# Mutating a minibinder against an ATP-cone domain protein

The target was an ATP-cone domain protein from Methanococcales.

Target sequence: MDEVLAKVYITKSDGSREKFDFEIIKESLRNAGADEELVEEVIKRIENRIHDEITTQELKMMITTVLRRLNRDVAQKYIMNHS

Starting binder sequence: SPDRLGDEEFIRGAKAFLADLGVEVDQYKAKLAAAKGADKARTLRQLNILIKSYRDFRELRARYEEAYLARKAQ

None of these binders was made or tested; all structures and binding effects are predictions.

1. In the model, Phe57Arg rendered the binder less sticky toward the target. Phe57, on the binder's second helix, had rested against the target's Lys60, Met61 and Ile79, whereas the arginine variant could not be placed reliably. A positive charge was probably a poor match for a greasy patch bordered by a lysine. The starting binder remained the parent sequence.

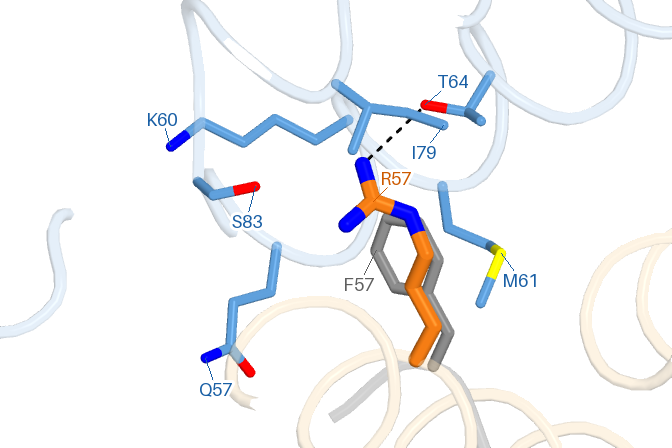
Phe57Arg, with the old side chain in gray, the new one in orange, and target residues including Lys60, Met61 and Ile79 in blue. Here and below, any dashes link polar atoms that lie close in one sampled model; a bond that most other predictions lack is treated as absent in the text.

2. The Asp56Leu form of the binder was predicted to grip the target about as tightly as the parent sequence. On the second helix, Asp56 had hydrogen-bonded to the target's Gln57, and leucine leaned against that same residue instead. Packing seemed to make up for the lost bond, but the mutation was not kept.

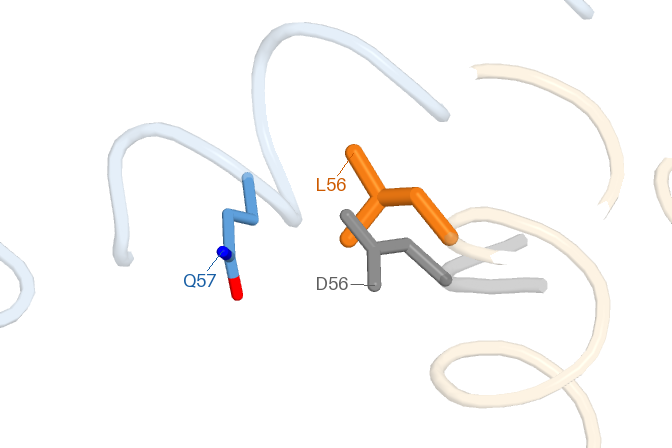
Asp56Leu beside the target's Gln57.

3. When it came to Asp56Ser, predicted binding got worse. No dependable bound structure emerged, so the fate of the hydrogen bond to the target's Gln57 was unclear. Serine may have been too short either to bond like aspartate or to pack like leucine. The parent sequence stayed.

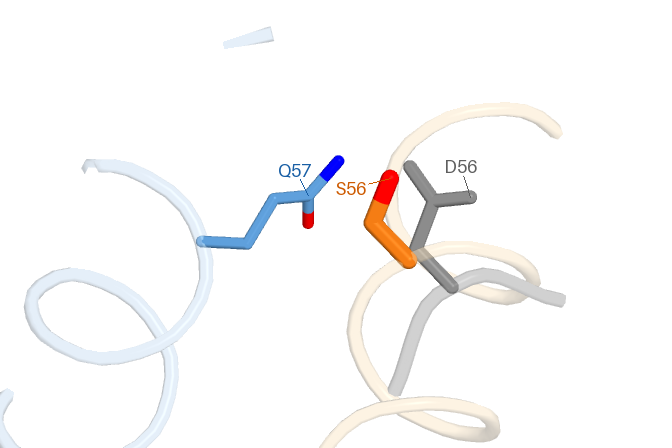
Asp56Ser laid onto the pose of the parent sequence, beside the target's Gln57.

4. For binding to the target, Ala14Gln/Ala16Leu was computed to be roughly neutral. Both positions lay on the binder's first helix. Ala14 had only grazed the target's Thr65, while glutamine reached the target's Met61. Ala16 had brushed the target's Arg68, while leucine found no lasting partner. A small gain may have offset a small loss, and neither mutation was kept.

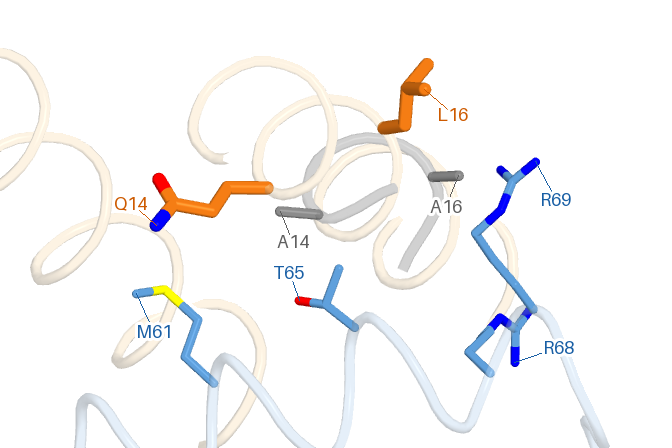
Ala14Gln/Ala16Leu with the target's Met61, Thr65, Arg68 and Arg69.

5. With Leu50Val/Ser53Leu in place, the binder was expected to bind much as before. On the second helix, the shorter Val50 gave up most of leucine's contact with the target's Met80, which the binder's Gln46 also left. Leu53 settled against the target's Ile79, where serine had only skimmed that residue and the target's Lys60. Packing apparently shifted without improving, and the parent sequence was unchanged.

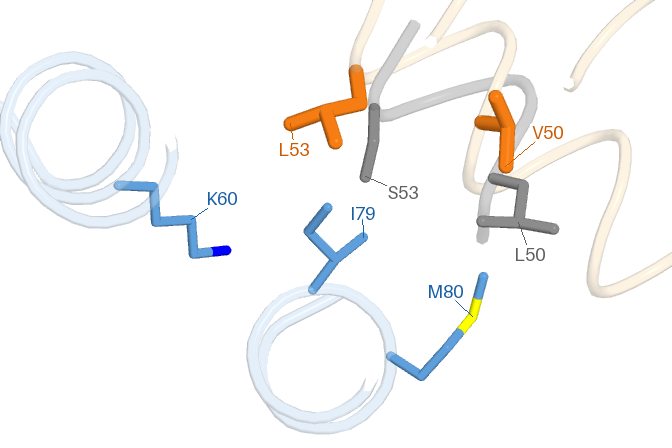
Leu50Val/Ser53Leu with the target's Lys60, Ile79 and Met80.

6. According to the structural model, Arg4Val/Phe57Trp decreased binding to the target. Arg4, in the binder's N-terminal loop, had made no consistent contact, while Phe57 had covered the target's Lys60, Met61 and Ile79. Tryptophan may have been too bulky there, though the variant's placement was uncertain and neither mutation was tried alone. Both were dropped.

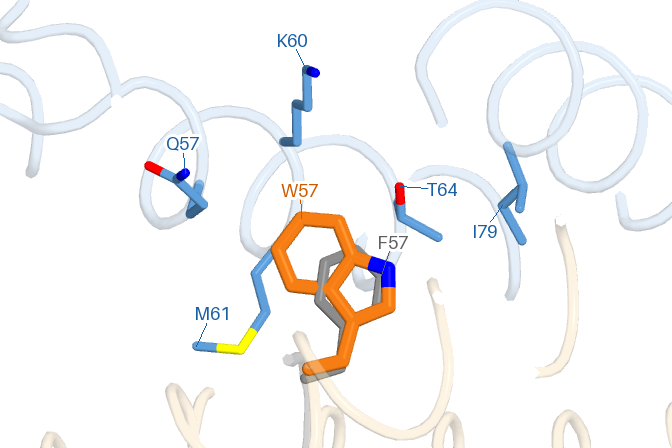
Phe57Trp among the target's Gln57, Lys60, Met61, Thr64 and Ile79.

7. In the prediction, Phe10Leu made the binder far stickier toward the target. On the first helix, Phe10 had lain against the target's Met61, Met62 and Thr65, and leucine held on to Met62 and Thr65. Elsewhere, the binder's Phe17, Asp20 and Leu50 gained packing against the target's Ala75, Arg72 and Gln76, respectively, while the binder's Gln46 left the target's Met80. A smaller side chain that was still hydrophobic may have let the whole helix seat better. This design became the parent sequence.

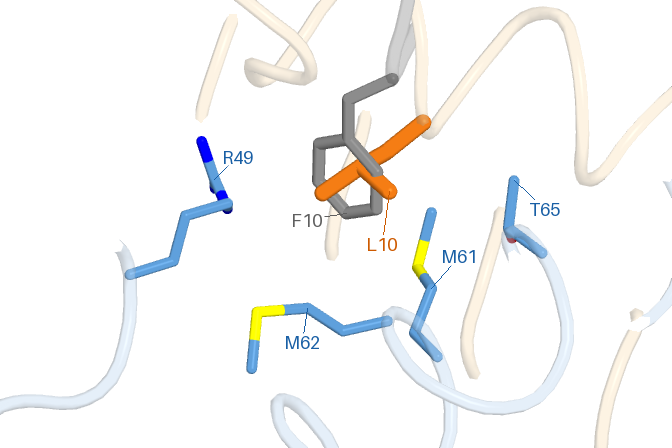
Phe10Leu with the target's Arg49, Met61, Met62 and Thr65.

8. The Gly6Tyr/Tyr64Leu form gripped the target far less tightly in the model. The binder's Tyr64, on the second helix, had hydrogen-bonded to the target's Arg49 and pressed against its Glu58 and Met61. Leucine, shorter and lacking a hydroxyl, hardly reached them. In the loop, Gly6 had brushed the target's Arg49, whereas tyrosine lay on its Met61. The binder's Leu10 also lost the target's Thr65. Either removing Tyr64 or replacing a flexible glycine could have been responsible, and the pair was discarded.

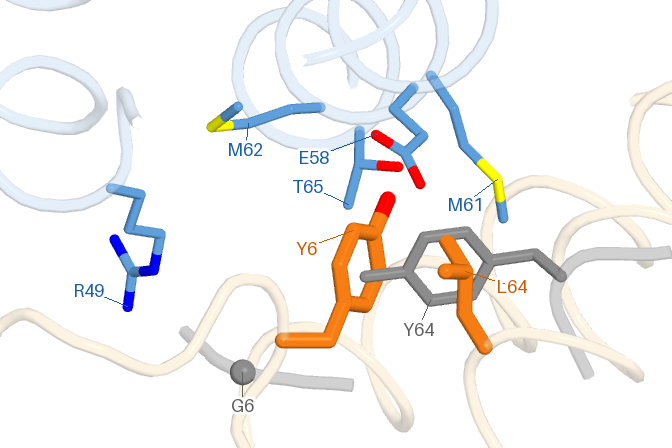
Gly6Tyr/Tyr64Leu with target residues including Arg49, Glu58 and Met61.

9. As for Glu24Met/Arg55Asn, computed binding got better. Met24, on the first helix, lay against the target's Gln76 as glutamate had, and position 55, on the second helix, had no regular partner before or after. The binder's Tyr28 and Gln46 picked up the target's Met80 as its own Ser53 let go, and its Asp20 shifted its packing from the target's Arg72 to Arg68. Methionine may have suited this uncharged edge better, but the contacts did not clearly explain the gain. Both mutations joined the parent sequence.

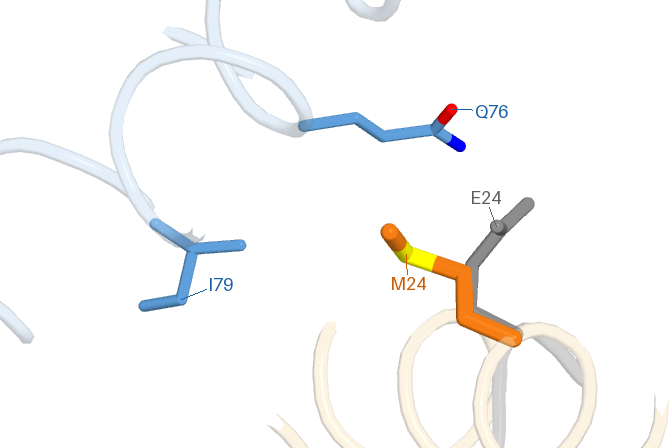
Glu24Met near the target's Gln76 and Ile79, with the old binder laid onto the new pose.

10. For predicted binding, Phe17Asn/Met24Phe was about neutral. On the first helix, Phe17 had spanned the target's Thr64, Arg68, Ala75 and Ile79. Asparagine kept only Thr64 but added a hydrogen bond to the target's Thr65, which perhaps compensated for the lost packing. Phe24 met the target's Gln76 just as methionine had. Neither mutation was carried forward.

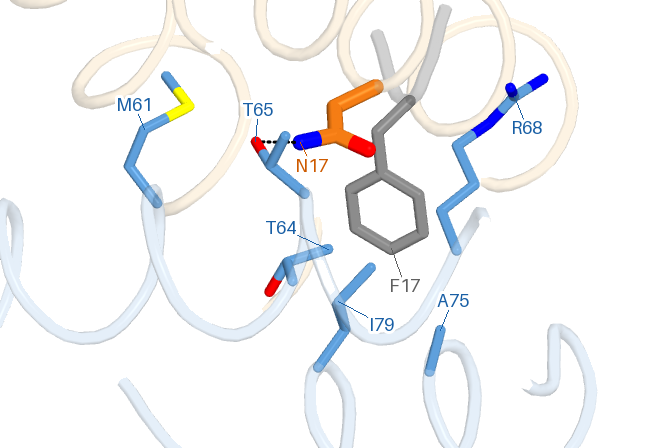
Phe17Asn with target residues including Thr64, Thr65, Arg68 and Ile79.

11. Once Gly13His/Phe57Gln was introduced, the modelled binder bound the target far more loosely. Gln57 stayed on the target's Met61 and hydrogen-bonded to its Thr64, but gave up the ring's packing against the target's Lys60, Thr64 and Ile79. On the first helix, Gly13 had only skirted the target's Thr65 and Arg68, whereas histidine pressed on its Thr65 and Arg69 and hydrogen-bonded to the latter. The new bonds probably could not replace a buried aromatic ring, though histidine may also have crowded the helix. The parent sequence was retained.

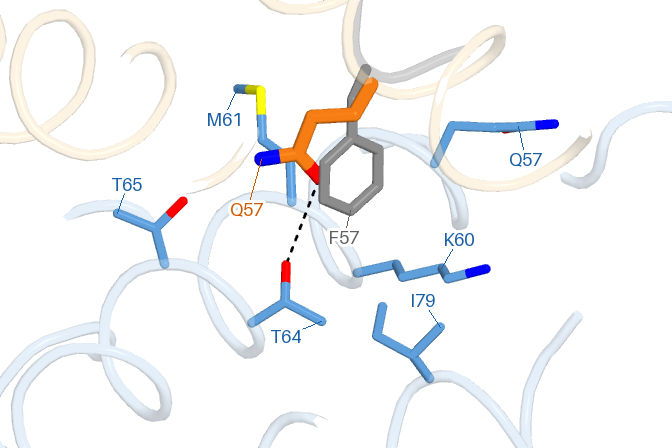
Phe57Gln with target residues including Lys60, Met61, Thr64 and Ile79.

12. By the structural model, Asp3Arg/Leu10Gln greatly decreased binding. In the binder's loop, Asp3 had formed a salt bridge with the target's Lys44, which vanished when the charge was reversed. Gln10 still touched the target's Met61 and Met62 but lost its Thr65. Burying a polar amide against methionines was probably costly, although that effect could not be separated from the loop change. Both mutations were set aside.

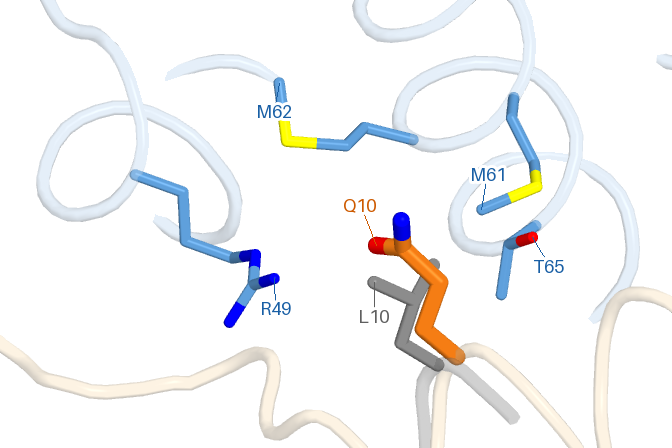
Leu10Gln with the target's Arg49, Met61, Met62 and Thr65.

13. As modelled, Phe17Leu/Leu60Ile rendered the binder stickier toward the target. Leu17 kept the target's Thr64 and Arg68 but no longer reached its Ala75 or Ile79. Ile60, on the second helix, met the target's Gln57, Glu58 and Met61, as leucine had. The binder's Tyr28 and Asp56 gained hydrogen bonds to the target's Gln76 and Gln57, respectively, and its Ile49 took over from its Leu21 and Ser53 on the target's Ile79. Together, the mutations may have let both helices settle more comfortably. This design became the parent sequence.

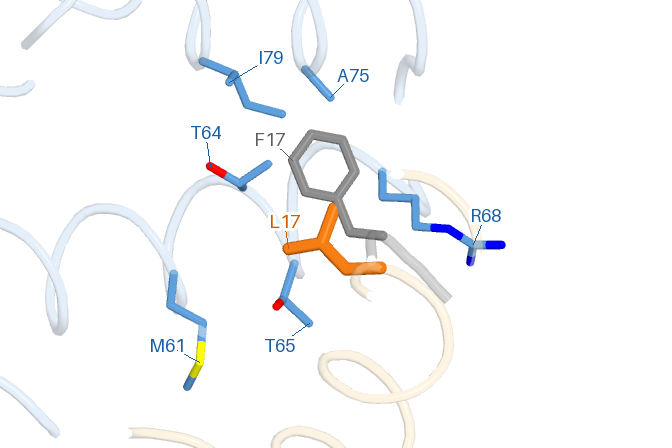
Phe17Leu with target residues including Thr64, Arg68, Ala75 and Ile79.

14. The Leu10Trp/Leu21Phe form was predicted to grip the target less tightly. Leu10 had nestled among the target's Arg49, Met62 and Thr65, while tryptophan rested on its Met61 instead. Phe21, on the first helix, made fuller contact with the target's Ile79 than leucine had, but the binder's Asp3 lost its salt bridge to the target's Lys44. As with phenylalanine, a large ring seemed to fit position 10 poorly, although tryptophan was not tried alone. The pair was dropped.

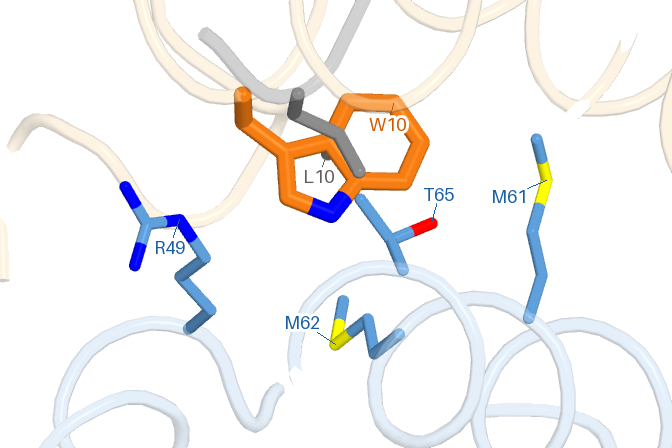
Leu10Trp with the target's Arg49, Met61, Met62 and Thr65.

15. When it came to Leu5Glu/Tyr28Arg, expected binding stayed about where it was. The loop's Leu5 had made backbone hydrogen bonds with the target's Arg45 and Arg49 and packed against its Arg49 and Val66, whereas glutamate held no stable contact. On the first helix, Arg28 lost tyrosine's hydrogen bond to the target's Gln76 and most of its contact with the target's Met80. The binder's Gly6 gained a backbone hydrogen bond to the target's Arg49, but that hardly explained why the losses cost so little. The parent sequence stayed.

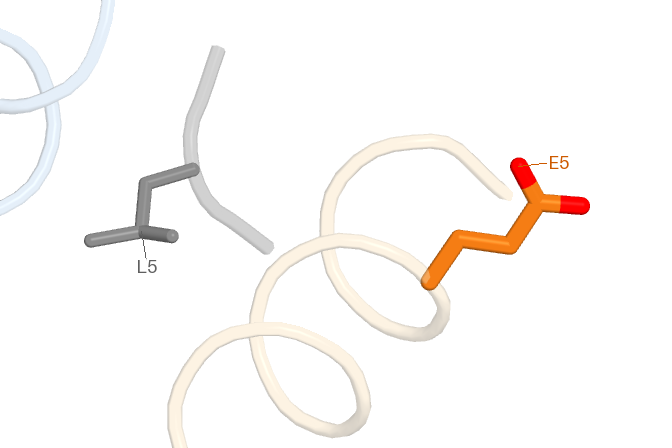
Leu5Glu, with the old binder laid onto the new pose and no target residue close enough to draw.

16. For binding to the target, Leu5Tyr/Asp7Met was predicted to be essentially neutral. Tyr5 kept none of leucine's contacts, and Met7, at the start of the first helix, only grazed the target's Arg49, with which aspartate had formed a salt bridge. The binder's Asp3 and Arg4 left the target's Lys44 and Asn48, while its Gly6 backbone again bonded to Arg49 of the target. The loop could apparently rearrange at little cost. Neither mutation was kept.

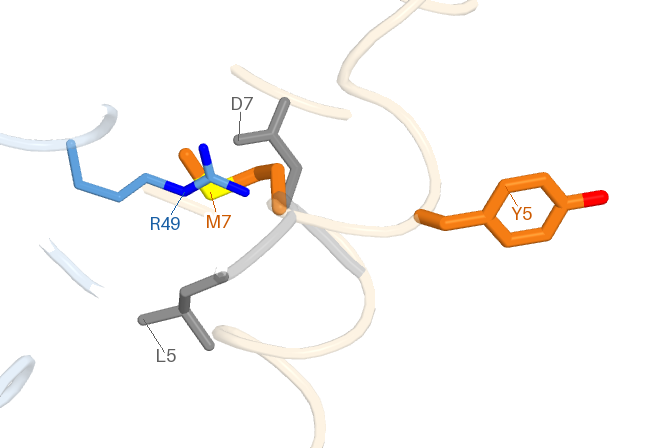
Leu5Tyr/Asp7Met near the target's Arg49, with the old binder laid onto the new pose.

The best binder overall was design 13, carrying Phe10Leu/Phe17Leu/Glu24Met/Arg55Asn/Leu60Ile. It was predicted to bind far better than the starting binder.

Final sequence: SPDRLGDEELIRGAKALLADLGVMVDQYKAKLAAAKGADKARTLRQLNILIKSYNDFREIRARYEEAYLARKAQ

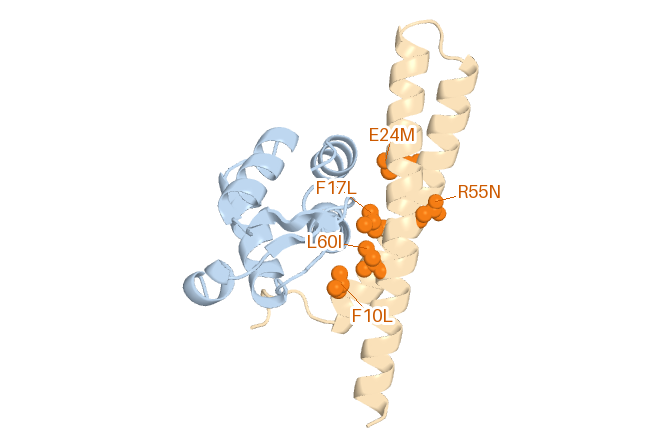
The final complex, with the target in pale blue, the binder in pale orange, and side chains that differ from the start as orange spheres.

The predictions favored a binder that laid hydrophobic side chains from two helices over the target's Met61, Met62, Ile79 and Met80. The clearest preferences, each backed by a single mutation, were leucine over phenylalanine at binder position 10 and phenylalanine over arginine at 57. The binder's Leu17 with Ile60, and Met24 with Asn55, were favored as pairs. Binder position 56 accepted aspartate or leucine, both able to reach the target's Gln57.

Around that core, the binder's acidic Glu9 and Asp20 paired with target arginines, and its Tyr64 bonded to the target's Glu58, though none was varied alone. Binder positions 5, 7 and 28 appeared more forgiving. The predictions argued against serine at 56 and, on the weaker evidence of paired mutations, against tryptophan or glutamine at 10 or 57, and against Gly6Tyr/Tyr64Leu. At the heart of this interface, they favored a hydrophobic side chain of fitting size over extra bulk or polarity.